Designing a minibinder against enoyl-CoA hydratase

The target is an enoyl-CoA hydratase from Hyphomicrobiales, possibly a single domain of it.

Target sequence: MTAKSWAYEDFTEGASIDLGAKQVSAAEIIGFATEFDPQPMHLDEAAGKASILGGLAASGWHTCAIFMRMLCDAFLLDSTAQGAPGIDQVKWKKPVLAGDTLAGSTSVLARRLSKSRPQLGLVTLRSELFNQRGESVFELENTVMFLTRETGA

Starting binder: MSREEYEDRREELIYRIRYLKRLGKVLFRQSGGNPSPDTRDTMREVVRNIKELKRELAELEAEAQ

Predicted complex (target, then binder):
Amino acid sequence: MTAKSWAYEDFTEGASIDLGAKQVSAAEIIGFATEFDPQPMHLDEAAGKASILGGLAASGWHTCAIFMRMLCDAFLLDSTAQGAPGIDQVKWKKPVLAGDTLAGSTSVLARRLSKSRPQLGLVTLRSELFNQRGESVFELENTVMFLTRETGA
Amino acid sequence: MSREEYEDRREELIYRIRYLKRLGKVLFRQSGGNPSPDTRDTMREVVRNIKELKRELAELEAEAQ
Repeated sequence: MTAKSWAYEDFTEGASIDLGAKQVSAAEIIGFATEFDPQPMHLDEAAGKASILGGLAASGWHTCAIFMRMLCDAFLLDSTAQGAPGIDQVKWKKPVLAGDTLAGSTSVLARRLSKSRPQLGLVTLRSELFNQRGESVFELENTVMFLTRETGA
Repeated sequence: MSREEYEDRREELIYRIRYLKRLGKVLFRQSGGNPSPDTRDTMREVVRNIKELKRELAELEAEAQ
């Protein structure tokens, strides 16, 4: 078992964590949509261009999946995370189009220890993704549970 | 435009320029210094967008005089 870099105590209110960058291909968009959200604007470039989205666009649920992977790669897999009870807010602010690059950060808004389980911390996070034009495309706020760091005593 | 509208637009442009400069660095670092053709195309697009935003910022500031 390997010590985790991110336990409850490592999330400092006001701090920001870089999520890196992810390029989103047309093939990925079509693949996800074929399986999970086969609406025409997510499957076909002409249909996407004819829609209000303005091109072959990722499903909003695909953007959530990309975001989740970016969290995993940035910190979540190297953390004491125990899941989250839900999502407080998600906003699909602009379309994510084939060929876009997404990048962003997660900010720590607040944290507290569970009253009934003092080794379990609750960390409220706000995450935002931008595209290669500098436009905000995705925002998510949720509270994630993290175990506190064990003491040597 | 109002003073508040001017300041909001100015801060937005500055933020986007700063963000895009950081994105260019992230793209290069993640590629290990050897970006693919698609990544190089994106990096060129980032450079163009920075130049355009700087021009918009200069125009905005000039119009406010």

Every structure and binding effect described here is computed, not measured.

The first variant changes Tyr19 to Arg in the binder's first helix, and my guess from the prediction is that it strengthens binding. The tyrosine lies against the target's Ala103, Phe130 and Gly134 and hydrogen bonds to the backbone of Phe130 and Asn131. Arginine keeps touching Phe130, bonds to the backbone of Gly134 and forms a salt bridge with the target's Glu128. The likely advantage is a long side chain that can cover the aromatic ring while delivering a charge to the acid. Nearby, binder Tyr15 leaves Phe130 and binder Leu23 meets it. This variant becomes the incumbent.

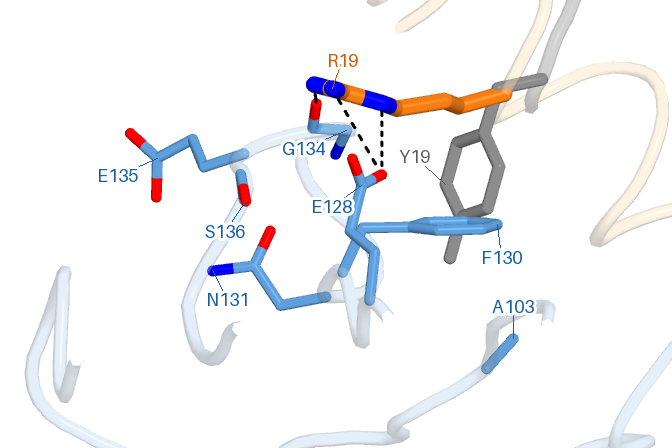
Tyr19 to Arg near the target's Glu128, Phe130 and Gly134, with the old side chain in gray, the new one in orange and target residues in blue. Throughout, dashed lines are the polar contacts of just the one model drawn; the discussion ignores those that don't recur across predictions.

The Glu12 to Asp variant, set against the incumbent, is predicted to be an equivalent binder. Neither acid makes lasting contact with the target, so shortening this first-helix side chain plausibly costs nothing. Binder Arg22 picks up a contact with the target's Phe130, but Glu12 stays.

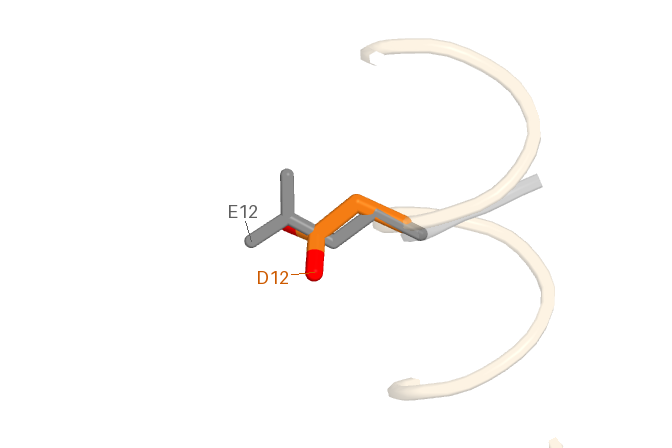
Glu12 to Asp, with no target residue near enough to show.

All told, the Val26 to Thr variant is expected to bind about as well as the incumbent. Valine, further along the first helix, rests on the target's Gly20 and Ala21. Threonine is similar in shape and keeps the Gly20 contact, trading Ala21 for a hydrogen bond to the target's Asp18, while binder Arg22 again meets Phe130. The new bond may only repay the cost of taking a hydroxyl out of water. Valine is kept.

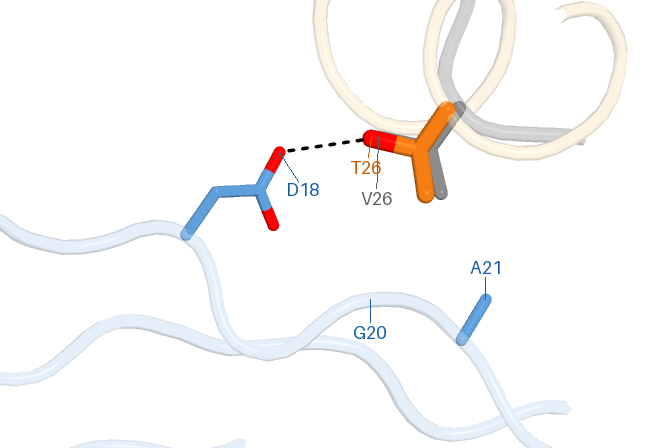
Val26 to Thr beside the target's Asp18, Gly20 and Ala21.

My guess for Gln30 to His is that it weakens binding, as modelled. Glutamine lies along the target's Gly20 and Ala21 and hydrogen bonds to the Ala21 backbone, whereas histidine only grazes them. A rigid ring probably cannot reach that backbone as a flexible amide does. A new hydrogen bond from binder Thr42 to the target's Thr101 does not make up the difference, and Gln30 stays.

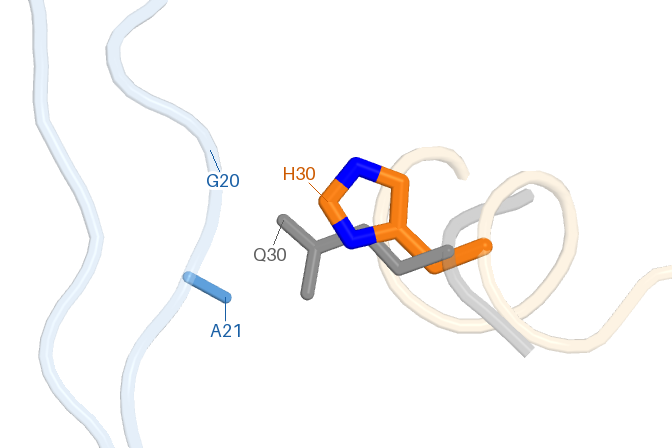
Gln30 to His next to the target's Gly20 and Ala21.

Set against the incumbent, the Leu23 to Val variant is a weaker predicted binder. The binder's leucine spans the target's Phe130 and Gln132, but valine reaches only Phe130. Both are hydrophobic, so the position seems to need leucine's extra length, and valine's poorer fit to a helix may add to the cost. Leucine remains.

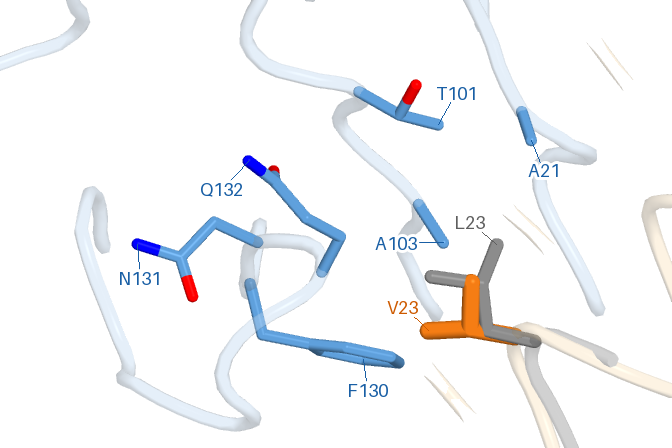
Leu23 to Val among target residues including Phe130 and Gln132.

All told, changing Thr42 to Arg in the binder's second helix makes little difference to computed binding. Threonine touches the target's Thr101, and arginine leans against the target's Gln23 instead. One contact replaces another, apparently an even exchange, and the incumbent stands.

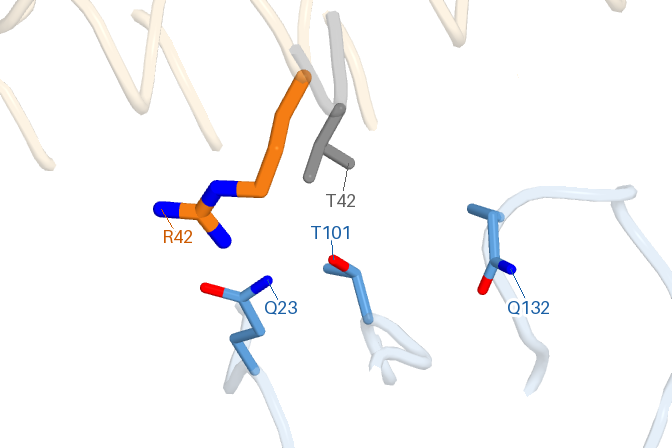
Thr42 to Arg near the target's Gln23, Thr101 and Gln132.

My guess, following the model, is that Val46 to Tyr weakens binding severely. This second-helix valine just brushes the target's Gln132, and with tyrosine there is no reliable bound arrangement from which to read contacts. A large ring may crowd the target or disturb the fit between the binder's helices. The substitution is dropped.

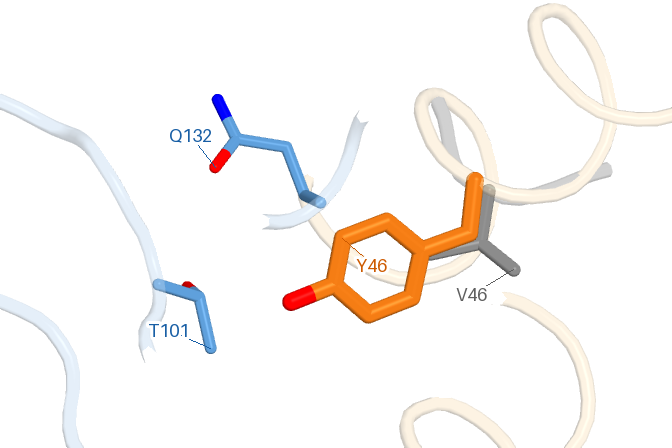
Val46 to Tyr, laid onto the earlier design's pose, with the target's Thr101 and Gln132.

The Leu20 to Asp variant is predicted to be a far weaker binder than the incumbent. The binder's leucine nestles against the target loop of Gln132, Arg133 and Gly134, and with aspartate the complex cannot be placed with confidence. Although Arg133 might look like a partner for an acid, the loop appears to want a nonpolar cover, and burying a short charged group is costly. Leu20 stays.

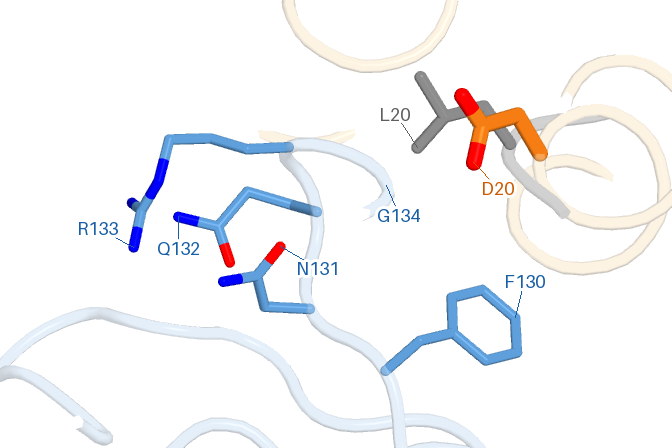
Leu20 to Asp beside the target's Gln132, Arg133 and Gly134.

All told, the Asn49 to Val variant binds no differently in the prediction. Asparagine, on the second helix, hydrogen bonds to the backbone of the target's Gln132 and touches Arg133. Valine keeps only the Arg133 contact, which suggests that the bond adds little here. The incumbent is unchanged.

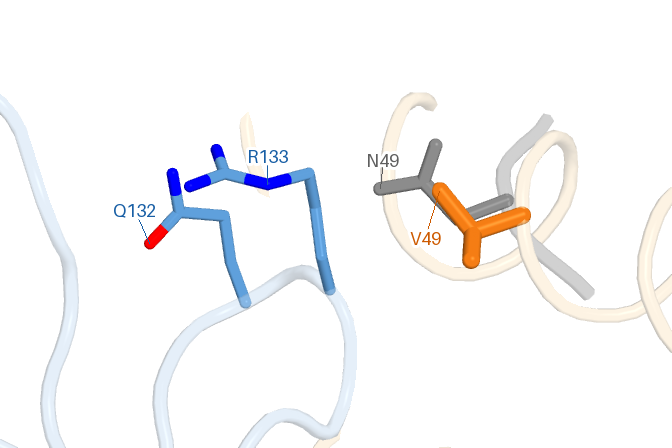
Asn49 to Val by the target's Gln132 and Arg133.

My guess is that Arg18 to Glu leaves predicted binding about where it is. Neither side chain at this first-helix position engages the target steadily, which is probably why even a charge reversal passes unnoticed. The binder keeps Arg18.

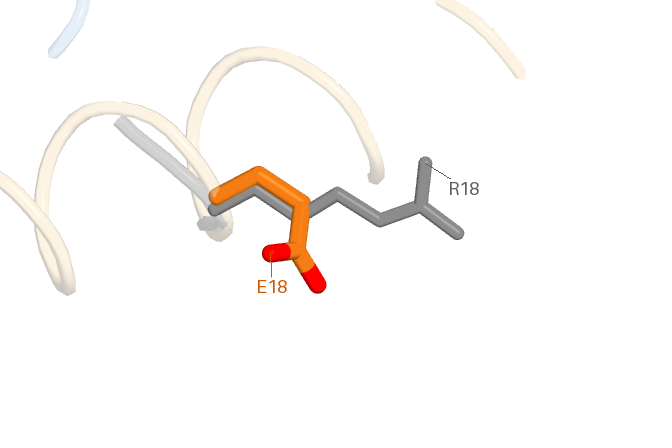
Arg18 to Glu, with no target residue within drawing range.

A variant combining Arg18 to Ala, Val26 to Leu and Asn49 to Asp is, set against the incumbent, a much weaker predicted binder. Binder position 18 remains out of contact. Leu26 shifts from the target's Gly20 and Ala21 to its Asp18 and Gly20, while Asp49 loses the Gln132 backbone bond and only skims the loop. Binder Arg22 gains a bond to the target's Gly104 backbone, but binder Leu20 and Glu45 both let go of Gln132, and binder Thr42 leaves Thr101. The larger leucine could be tilting the binder, or the acid could sit badly near backbone carbonyls, but neither is tested alone. None of these substitutions is kept.

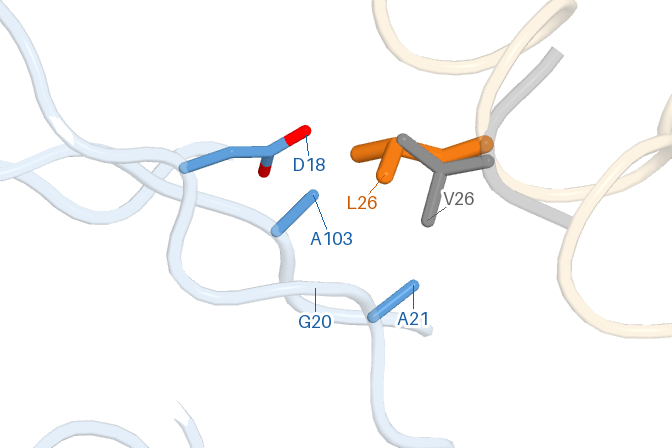
Val26 to Leu, one of the combined substitutions, with the target's Asp18, Gly20, Ala21 and Ala103.

All told, the Tyr15 to Arg variant is predicted to bind the target more strongly. In the incumbent this first-helix tyrosine has no persistent target contact, and the arginine makes none either, so contacts do not explain the gain. Arg15 joins Arg19 in the new incumbent.

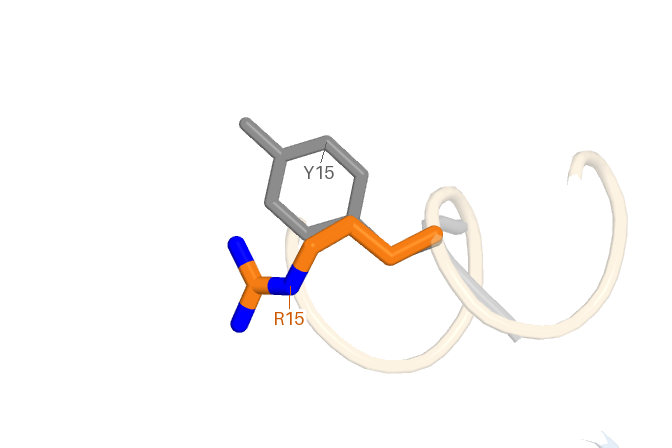
Tyr15 to Arg, with no target residue close enough to appear.

Next come Asp8 to Glu, Arg22 to Gln and Thr42 to Arg together, and my guess from the computed complex is that they strengthen binding. Binder position 8 stays clear of the target. Arg22, by now in a salt bridge with the target's Asp18, gives way to a glutamine that hydrogen bonds to the Gly104 backbone and touches Phe130. Where Thr42 merely rested on the target's Thr101, Arg42 lies along the target's Gln23 and hydrogen bonds to Gln23, Thr101 and the Gly99 backbone. Binder Leu23 loses its Phe130 contact. Arg42 alone made little difference earlier, so its richer bonding may depend on the surrounding changes, and no single substitution can take the credit. All three are carried forward.

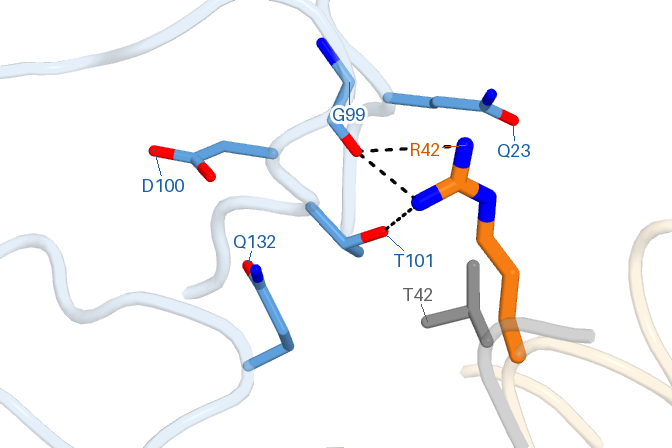
Thr42 to Arg, one of the combined substitutions, with the target's Gln23, Gly99 and Thr101.

Set against this new incumbent, the Asn49 to Val variant is an equivalent binder in the model. The bond to the target's Gln132 backbone disappears, valine makes only glancing contact with Arg133, and binder Glu45 slips off Gln132. These contacts on the second helix again seem dispensable, though removing them brings no benefit. Asn49 stays.

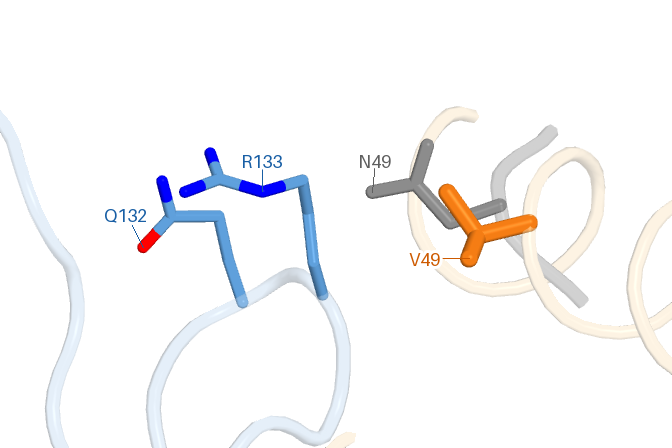
Asn49 to Val in the updated binder, near the target's Gln132 and Arg133.

All told, the variant with Arg42 to Tyr, Glu45 to Gln and Leu53 to Gln is expected to bind far more weakly. Tyrosine touches and hydrogen bonds to the target's Thr101 but gives up Gln23 and Gly99. Gln45 loses glutamate's contact with Gln132, and Gln53 loses leucine's faint touch on Arg133. The first helix loosens too, with binder Arg16 losing its bond to the Arg133 backbone, Leu20 leaving Gln132 and Gln30 no longer resting on Ala21. Such widespread losses suggest that the whole binder shifts, though the blame cannot be divided among the substitutions. The incumbent holds.

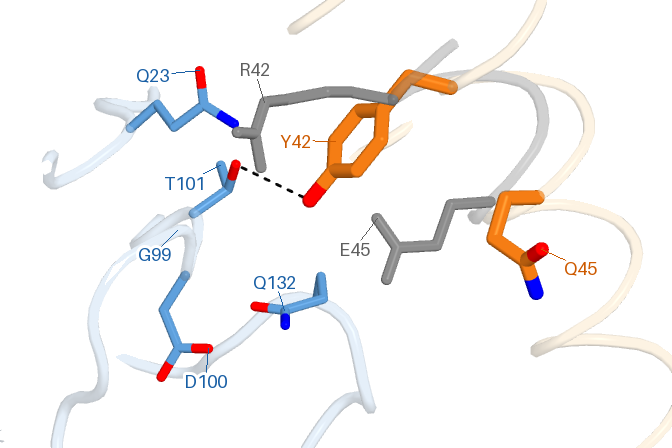
Arg42 to Tyr and Glu45 to Gln, with the target's Gln23, Gly99, Thr101 and Gln132.

My guess is that Val26 to Thr, tried in this background, leaves modelled binding essentially unchanged. Threonine now keeps both of valine's contacts, with the target's Gly20 and Ala21, and adds the hydrogen bond to the target's Asp18, which binder Gln22 also touches. Even so it earns no advantage, so fit seems to matter more than polarity here. Valine stays.

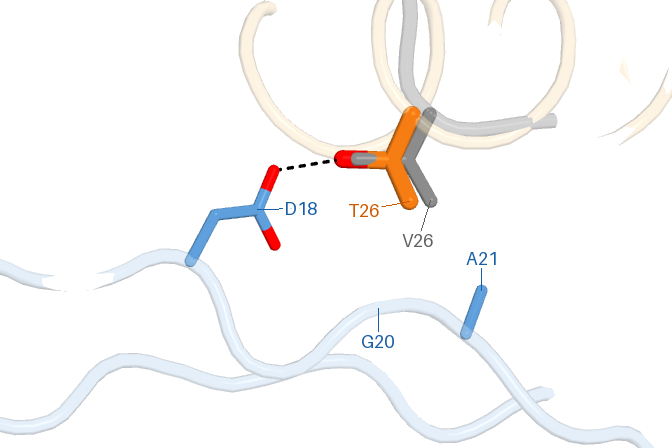
Val26 to Thr in the updated binder, beside the target's Asp18, Gly20 and Ala21.

The best design overall therefore carries Asp8 to Glu, Tyr15 to Arg, Tyr19 to Arg, Arg22 to Gln and Thr42 to Arg. It is predicted to bind far better than the starting design, with a confidently modelled interface in which binder Arg29 also forms a salt bridge with the target's Asp18.

Final binder: MSREEYEERREELIRRIRRLKQLGKVLFRQSGGNPSPDTRDRMREVVRNIKELKRELAELEAEAQ

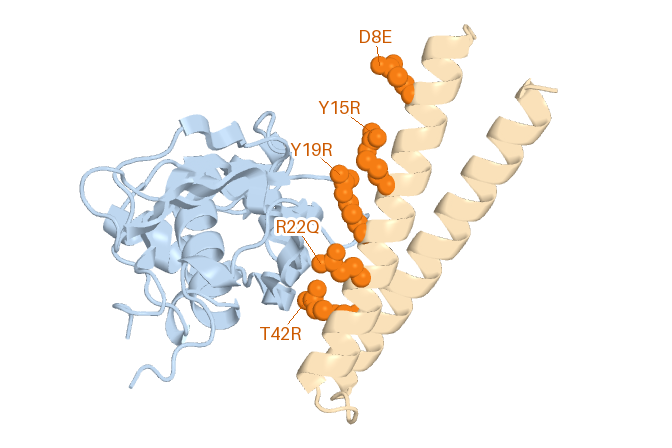
The whole final complex, with the target in pale blue, the binder in pale orange and side chains that differ from the start as orange spheres.

The predictions favor a binder whose first helix covers the target's strands and the loop from Gln132 to Gly134. That means arginine at binder position 19 to reach Glu128 across Phe130, hydrophobic leucines at 20 and 23 against the loop, a compact valine or threonine at 26 over Gly20, and glutamine at 30 to bond with the Ala21 backbone. Gln22 and Arg42 add hydrogen bonds to the target's strands, though they are favored only as part of a combination, and Arg15 is preferred to tyrosine for reasons the contacts do not reveal. Binder positions 12, 18 and 49 tolerate the single substitutions tried. The predictions argue most strongly against an acid at 20 or a bulky ring at 46, and also against shortening Leu23 or replacing Gln30 with histidine.